User: What surface does this nanobody cover on Rof, a transcriptional antiterminator from Acidithiobacillus?

Target: MASEPPYIPIGCALHSELELAAIQRRRVRLQLRDGRELRGIIADVWTEKGREYLRLRSEDGKEQVVDLAWMESVG

Starting nanobody: QVQLQESGGGLVQAGGSLRLSCAASGNTDSIRFTGWYRQAPGKERELVAGIRRGGGTDYADSVKGRFTISRDNAKNTVYLQMNSLKPEDTAVYYCAVNLDPRVIDYDDPDYWGQGTQVTVSS

In silico complex, binder last:
């Protein structure tokens, strides 16, 4: 089954949830619009030239930087 | 396809400086992150410094205040200015790039250069 959901802009609620999860050092599951799921602890959330990003750190110490425009949800 | 060519490595005395260059060719408009990594004998490769397309930078704690990453977009070249070099900075330095606009995986770049040796004598 092909599923490509429509673009959904990140809103204040999702942004607040991400910042709270980062403060709490909670392990999260990030769902991306391309179907990928990323897991880890959010180490930082920031803005860079008008675009928002987060730094995700996995349990093995690996780091990823995610463009929030491609996020669908956080669990 | 992106090709990367490092240059500027060599032998330098402790306290000295070197500037590494990473020249990119090919599909350079797709580059989202350029990183300098290093690998000392018997150690794993580690990210030393990186610069994102938007200009944001990241540094390893061991080099903060001593190394500076910069980019010249007209030349498709990323530089690593290394000052106050220490013997523990001795390593092969690699340039690498990520092309994915959505997720930059600092531990899994898409393309690597061949490396340039930096040796810091005491």
């Amino acid at each position: 089954m092909a599923s490509e959901p429509p673009y959904i802009p990140i809103g204040c609620a999702l942004h607040s949830e991400l910042e709270l999860a980062a403060i709490q050092r909670r392990r999260v599951r990030l769902q991306l619009r391309d179907g990928r799921e990323l897991r880890g602890i959010i180490a930082d959330v920031w803005t860079e030239k008008g675009r928002e990003y987060l730094r995700l750190r996995s349990e093995d110490g690996k780091e990823q930087v995610v463009d929030l425009a491609w996020m669908e949800s956080v669990g | 396809q992106v090709q990367l060519q490092e240059s500027g490595g060599g032998l330098v005395q402790a306290g000295g400086s070197l500037r590494l260059s990473c020249a990119a060719s090919g599909n350079t408009d797709s580059i989202r992150f350029t990183g300098w990594y290093r690998q000392a004998p018997g150690k794993e490769r580690e990210l030393v410094a990186g610069i994102r397309r938007g200009g944001g930078t990241d540094y390893a704690d061991s080099v903060k205040g001593r190394f500076t990453i910069s980019r010249d977009n007209a030349k498709n070249t990323v530089y690593l200015q290394m000052n106050s070099l220490k013997p523990e900075d001795t390593a092969v330095y690699y340039c690498a790039v990520n092309l994915d606009p959505r997720v930059i995986d600092y531990d899994d770049p898409d393309y690597w250069g061949q490396g340039t040796q930096v040796t810091v004598s005491s």

Model: It covers a largely beta-stranded patch rich in charged residues. Binder CDR3 pairs backbone to backbone with target E63, V65 and D67 and reaches R36 and W70, while CDR2 forms salt bridges with target E48 and R55. Numbering is sequential along each chain, not an antibody scheme. All structures and binding effects here are computed predictions, not measurements.

User: Is the binder substitution D105->G expected to enhance or reduce affinity?

Model: It is expected to reduce it sharply. Binder D105 rests against target Q64, whereas the mutant cannot be placed reliably. Glycine may loosen the loop in this sequence. The starting design remains the incumbent, the best so far and the parent of each new mutant.

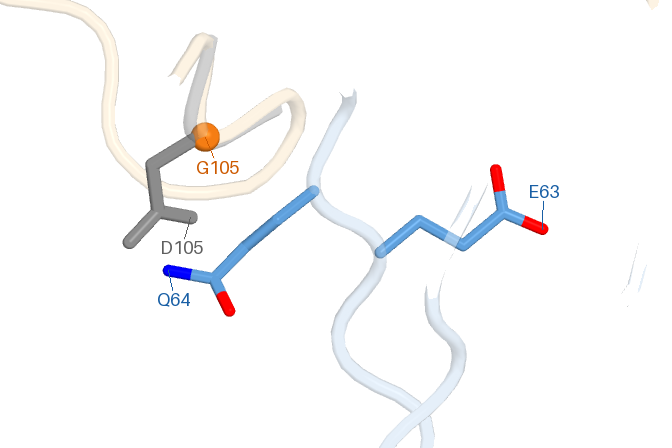
D105->G near target E63 and Q64, with the old side chain gray, the new one orange and target residues blue. These views use one predicted model apiece and draw its polar contacts as dashes; the text counts only contacts that most of the models share.

User: Assess whether R102->I damages binding.

Model: It doesn't; predicted binding improves. Arginine forms a salt bridge with target D34 but sits near the target's positive R36. Isoleucine contacts target D34 and W70 and keeps the backbone hydrogen bond to D67, so relieving repulsion probably outweighs the lost bridge. This mutant becomes the incumbent.

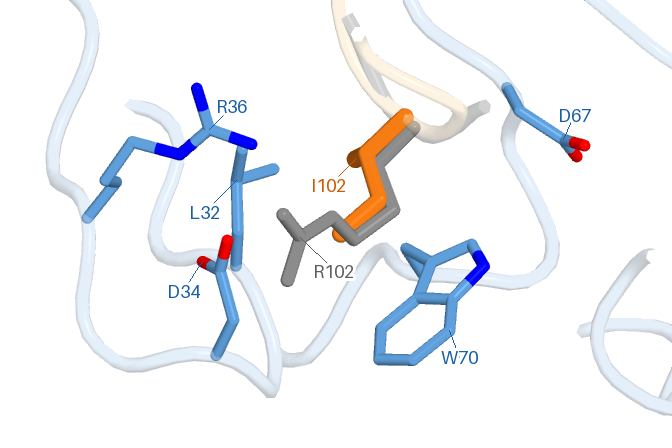
R102->I among target D34, R36, D67 and W70.

User: Is R52->F an improvement or a regression against the incumbent?

Model: A large predicted regression. In CDR2, R52 pairs with target E48, despite the like charge of target R55 nearby. Phenylalanine cannot form that salt bridge, which may explain why no convincing complex emerges.

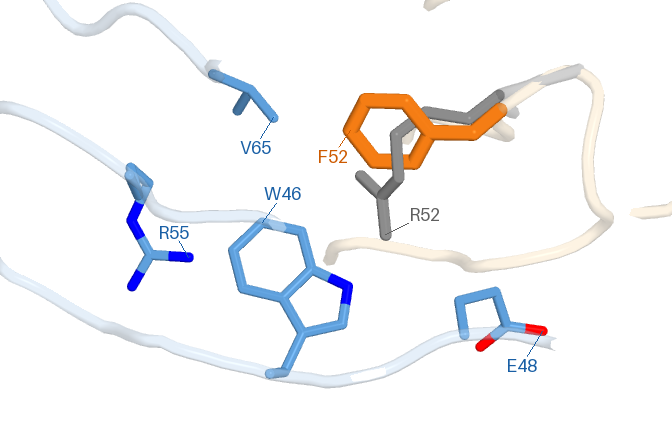
R52->F near target W46, E48, R55 and V65.

User: Should D100->W enhance or reduce affinity?

Model: A steep reduction is expected. Binder D100, in CDR3, forms a salt bridge with target R36. The mutant's placement is uncertain; lost charge and added bulk could both contribute.

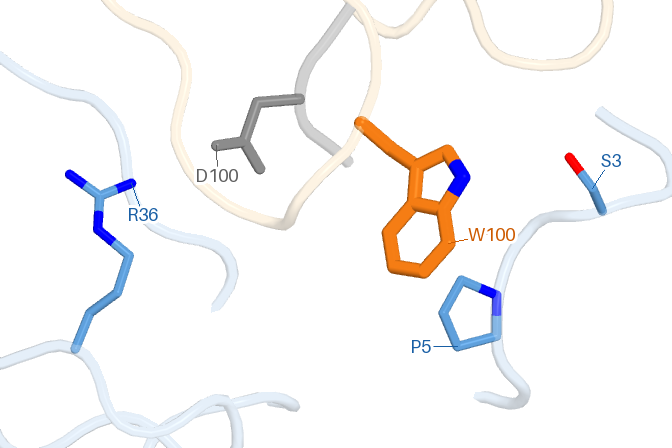
D100->W near target S3, P5 and R36.

User: Does D107->Q damage binding?

Model: No, modelled binding improves, and the substitution is kept. Both residues, in CDR3, lie against target K62 and hydrogen-bond to the backbone of E63. The unchanged contacts don't explain the gain, though removing a negative charge near that glutamate may help.

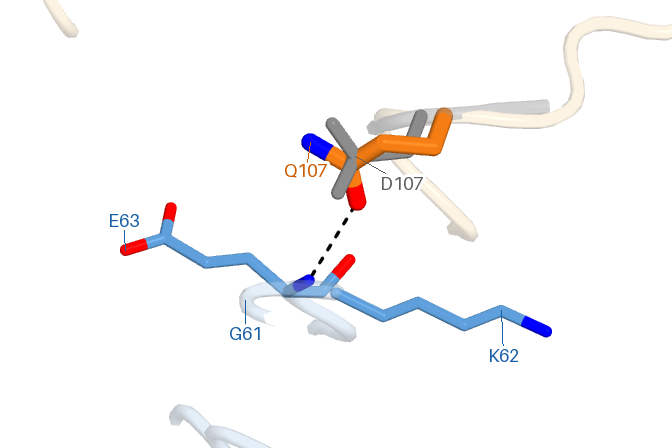
D107->Q beside target G61, K62 and E63.

User: Is I104->S an improvement or a regression?

Model: A severe computed regression, although the backbone hydrogen bond to target V65 survives. Contacts alone don't account for it; beta-branched isoleucine may hold CDR3 in a strand shape better than serine.

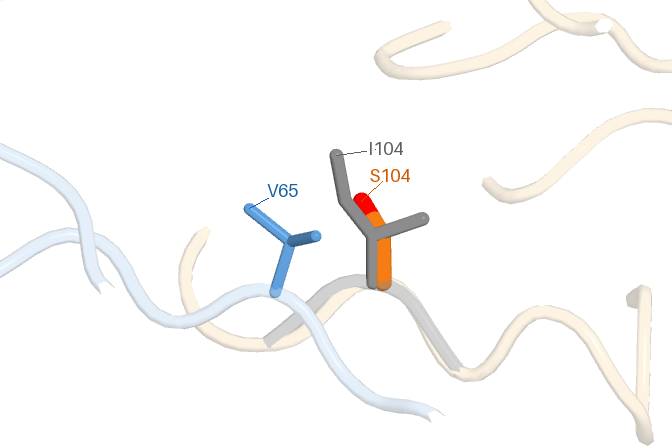
I104->S opposite target V65.

User: Is D100->N expected to raise or lower affinity?

Model: It is expected to lower it greatly. The salt bridge with target R36 dwindles to a glancing contact. Asparagine is about the size of aspartate but neutral, suggesting that charge is what matters here.

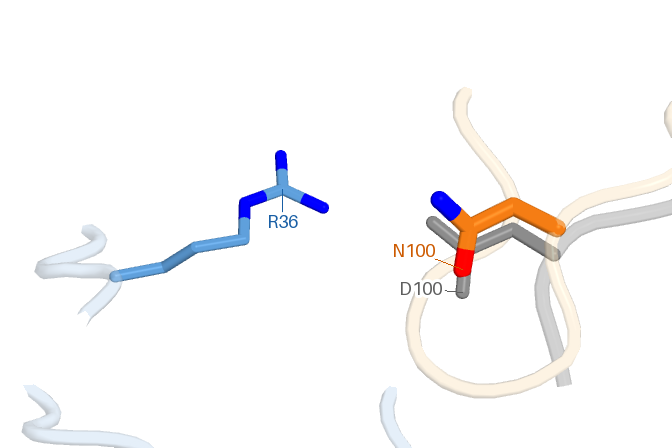
D100->N beside target R36.

User: Assess whether R53->N/D105->G harms binding.

Model: It doesn't; predicted binding is stable, and the incumbent stays. Binder R53, in CDR2, grazes target E4 and K49, while asparagine finds no lasting partner. Glycine only brushes target E63 and Q64. Meanwhile, binder G54 gains a backbone hydrogen bond to target K49, and binder D108 a salt bridge with target K62, perhaps compensating. The parent has changed since the earlier glycine mutant, so R53->N cannot take sole credit for this tolerance.

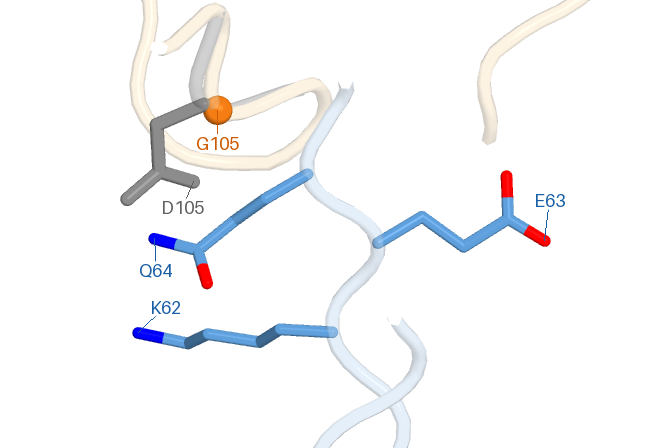
D105->G near target K62, E63 and Q64.

User: Does R52->Q improve on the incumbent or fall behind?

Model: It is predicted to fall far behind, with no dependable bound arrangement. Glutamine is polar but neutral, so like phenylalanine it probably suffers from losing the salt bridge to target E48.

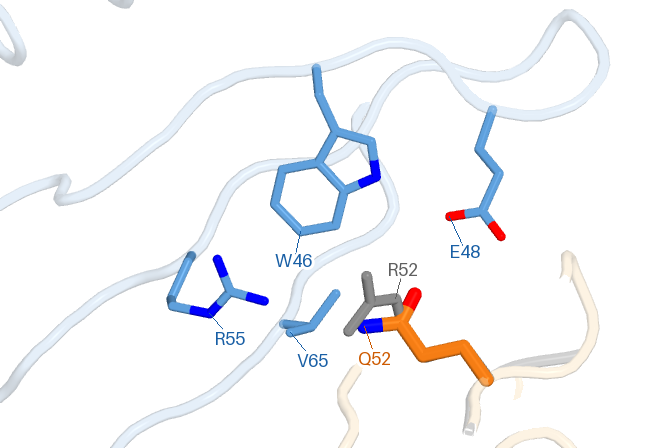
R52->Q near target W46, E48, R55 and V65.

User: Is R32->E expected to be affinity-enhancing or affinity-reducing?

Model: Expected to be neither, so the incumbent stands. In CDR1, R32 hydrogen-bonds to the backbone of target S3 and leans on E4. Glutamate holds no persistent contact, suggesting those interactions are dispensable.

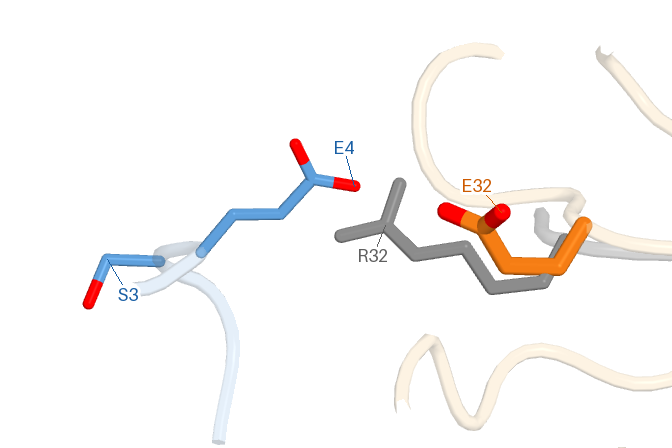
R32->E near target S3 and E4.

User: Does R52->Y/I102->Y damage binding?

Model: It does; modelled binding suffers badly. Binder Y52 loses the bridge to target E48 and merely skims W46 and V65. Binder Y102 leaves target D34 and lies against P5, D67 and W70, keeping its backbone bond. Earlier mutants make position 52 the suspect, but the two effects aren't separated.

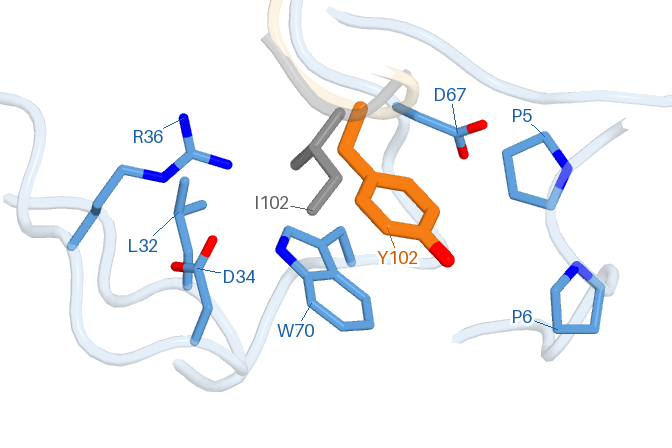
I102->Y among target P5, D34, D67 and W70.

User: Is Q107->W an improvement or a regression?

Model: A predicted regression. Tryptophan contacts target K62 and E63 but loses glutamine's hydrogen bond, and binder Y106 stops resting against target E63. The bulky ring may disturb its neighbour.

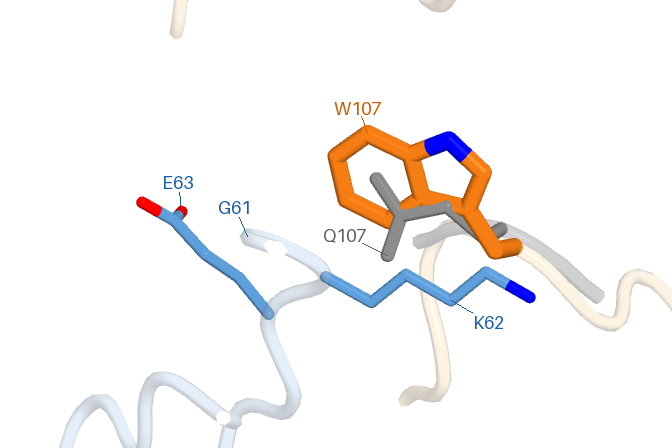
Q107->W beside target G61, K62 and E63.

User: Should V103->Q strengthen or weaken binding?

Model: It is expected to weaken it greatly. Valine nestles among target R36, L38, Q64 and V66. Glutamine hydrogen-bonds to Q64 and keeps only V66 of the others, while binder Y106 loses its backbone bond and packing with target E63. This niche seems to prefer something compact and nonpolar.

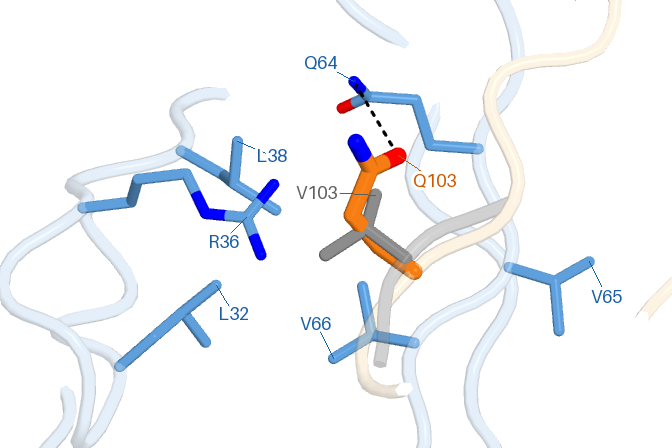
V103->Q among target R36, L38, Q64 and V66.

User: Assess whether R32->E/D105->T damages binding.

Model: It doesn't; computed binding improves, and both substitutions carry forward. Binder E32 again lacks a stable partner. Threonine keeps aspartate's contact with target Q64, adds a hydrogen bond to it and reaches K62. Binder D108 gains a salt bridge with target K62, although binder D58 now sits near the like-charged target E63. Since R32->E alone is neutral, threonine probably drives the gain, though the two may cooperate.

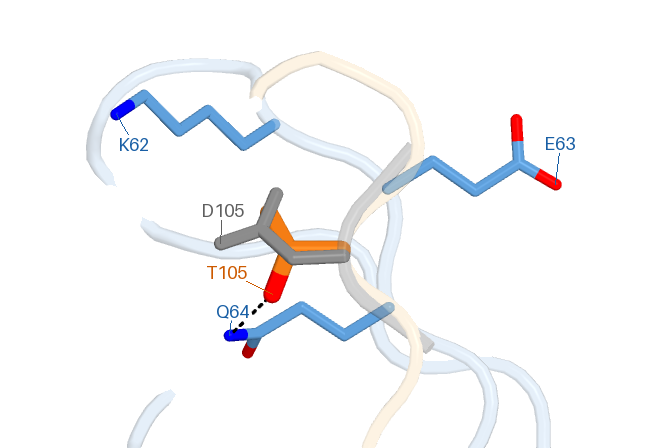
D105->T beside target K62, E63 and Q64.

User: Is Q107->L a step forward or back?

Model: A long predicted step back. Leucine loses glutamine's hold on target K62 and E63, and binder D108 loses its bridge to K62. As with tryptophan, the missing hydrogen bond is a plausible cause.

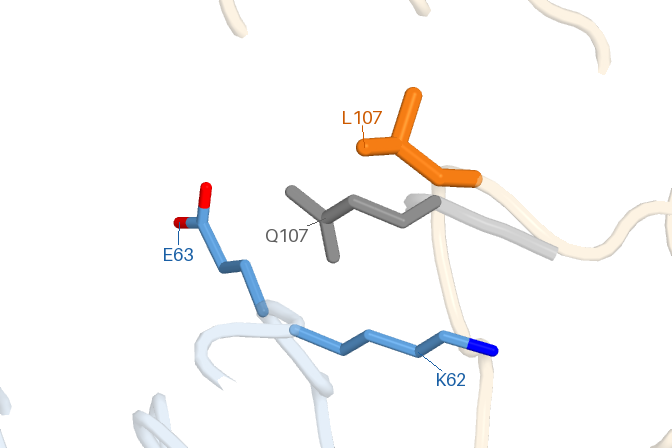
Q107->L near target K62 and E63.

User: Is T105->S/Y106->K expected to enhance or reduce affinity?

Model: It is expected to reduce it heavily, leaving no trustworthy binding geometry. Serine removes a methyl group beside target K62 and Q64, and lysine replaces an aromatic residue lying against target E63 and V65. Either or both could be responsible.

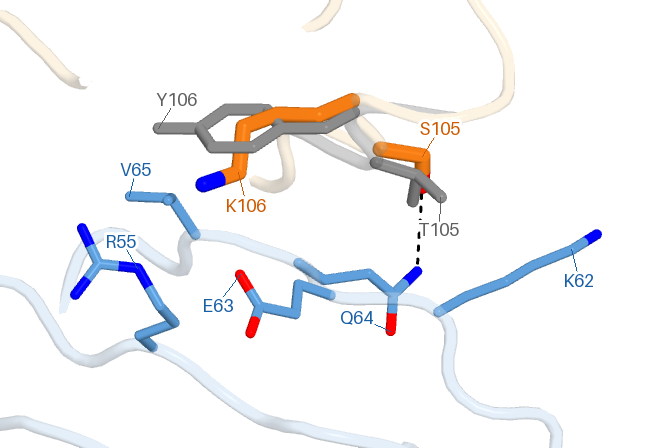
T105->S/Y106->K near target R55, K62, E63, Q64 and V65.

User: Which design is best overall, and what does this target want?

Model: R32->E/R102->I/D105->T/D107->Q is predicted to bind far better than the start, with a confidently modelled interface.

Final nanobody: QVQLQESGGGLVQAGGSLRLSCAASGNTDSIEFTGWYRQAPGKERELVAGIRRGGGTDYADSVKGRFTISRDNAKNTVYLQMNSLKPEDTAVYYCAVNLDPIVITYQDPDYWGQGTQVTVSS

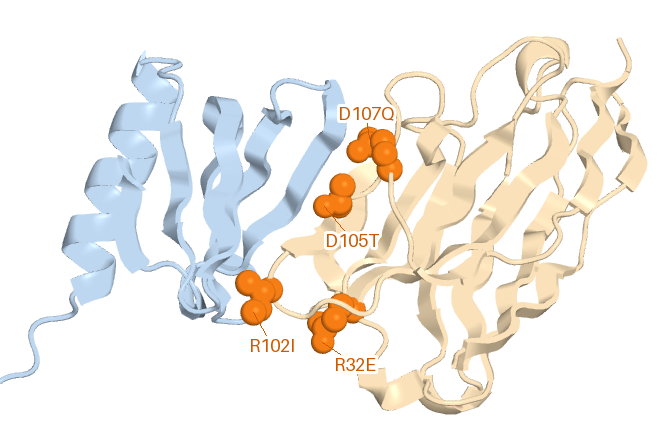
The whole final complex, with the target pale blue, the binder pale orange and substituted side chains as orange spheres.

The predictions favor a CDR3 that pairs with the target's strand through the backbones of binder positions 102, 104 and 106. On the binder, they favor nonpolar, beta-branched I102, V103 and I104, a neutral hydrogen-bonding Q107 and, less certainly, threonine at 105 and an aromatic at 106. Salt bridges surround this core: binder R52, D58, D100 and D108 meet target E48, R55, R36 and K62, respectively.

They disfavor removing the charge at binder 52 or 100, making 103 or 104 polar, putting a hydrophobic residue at 107, or placing arginine at 102 beside target R36. Glycine at binder 105 is risky, depending on the surrounding sequence, whereas binder 32 tolerates either charge.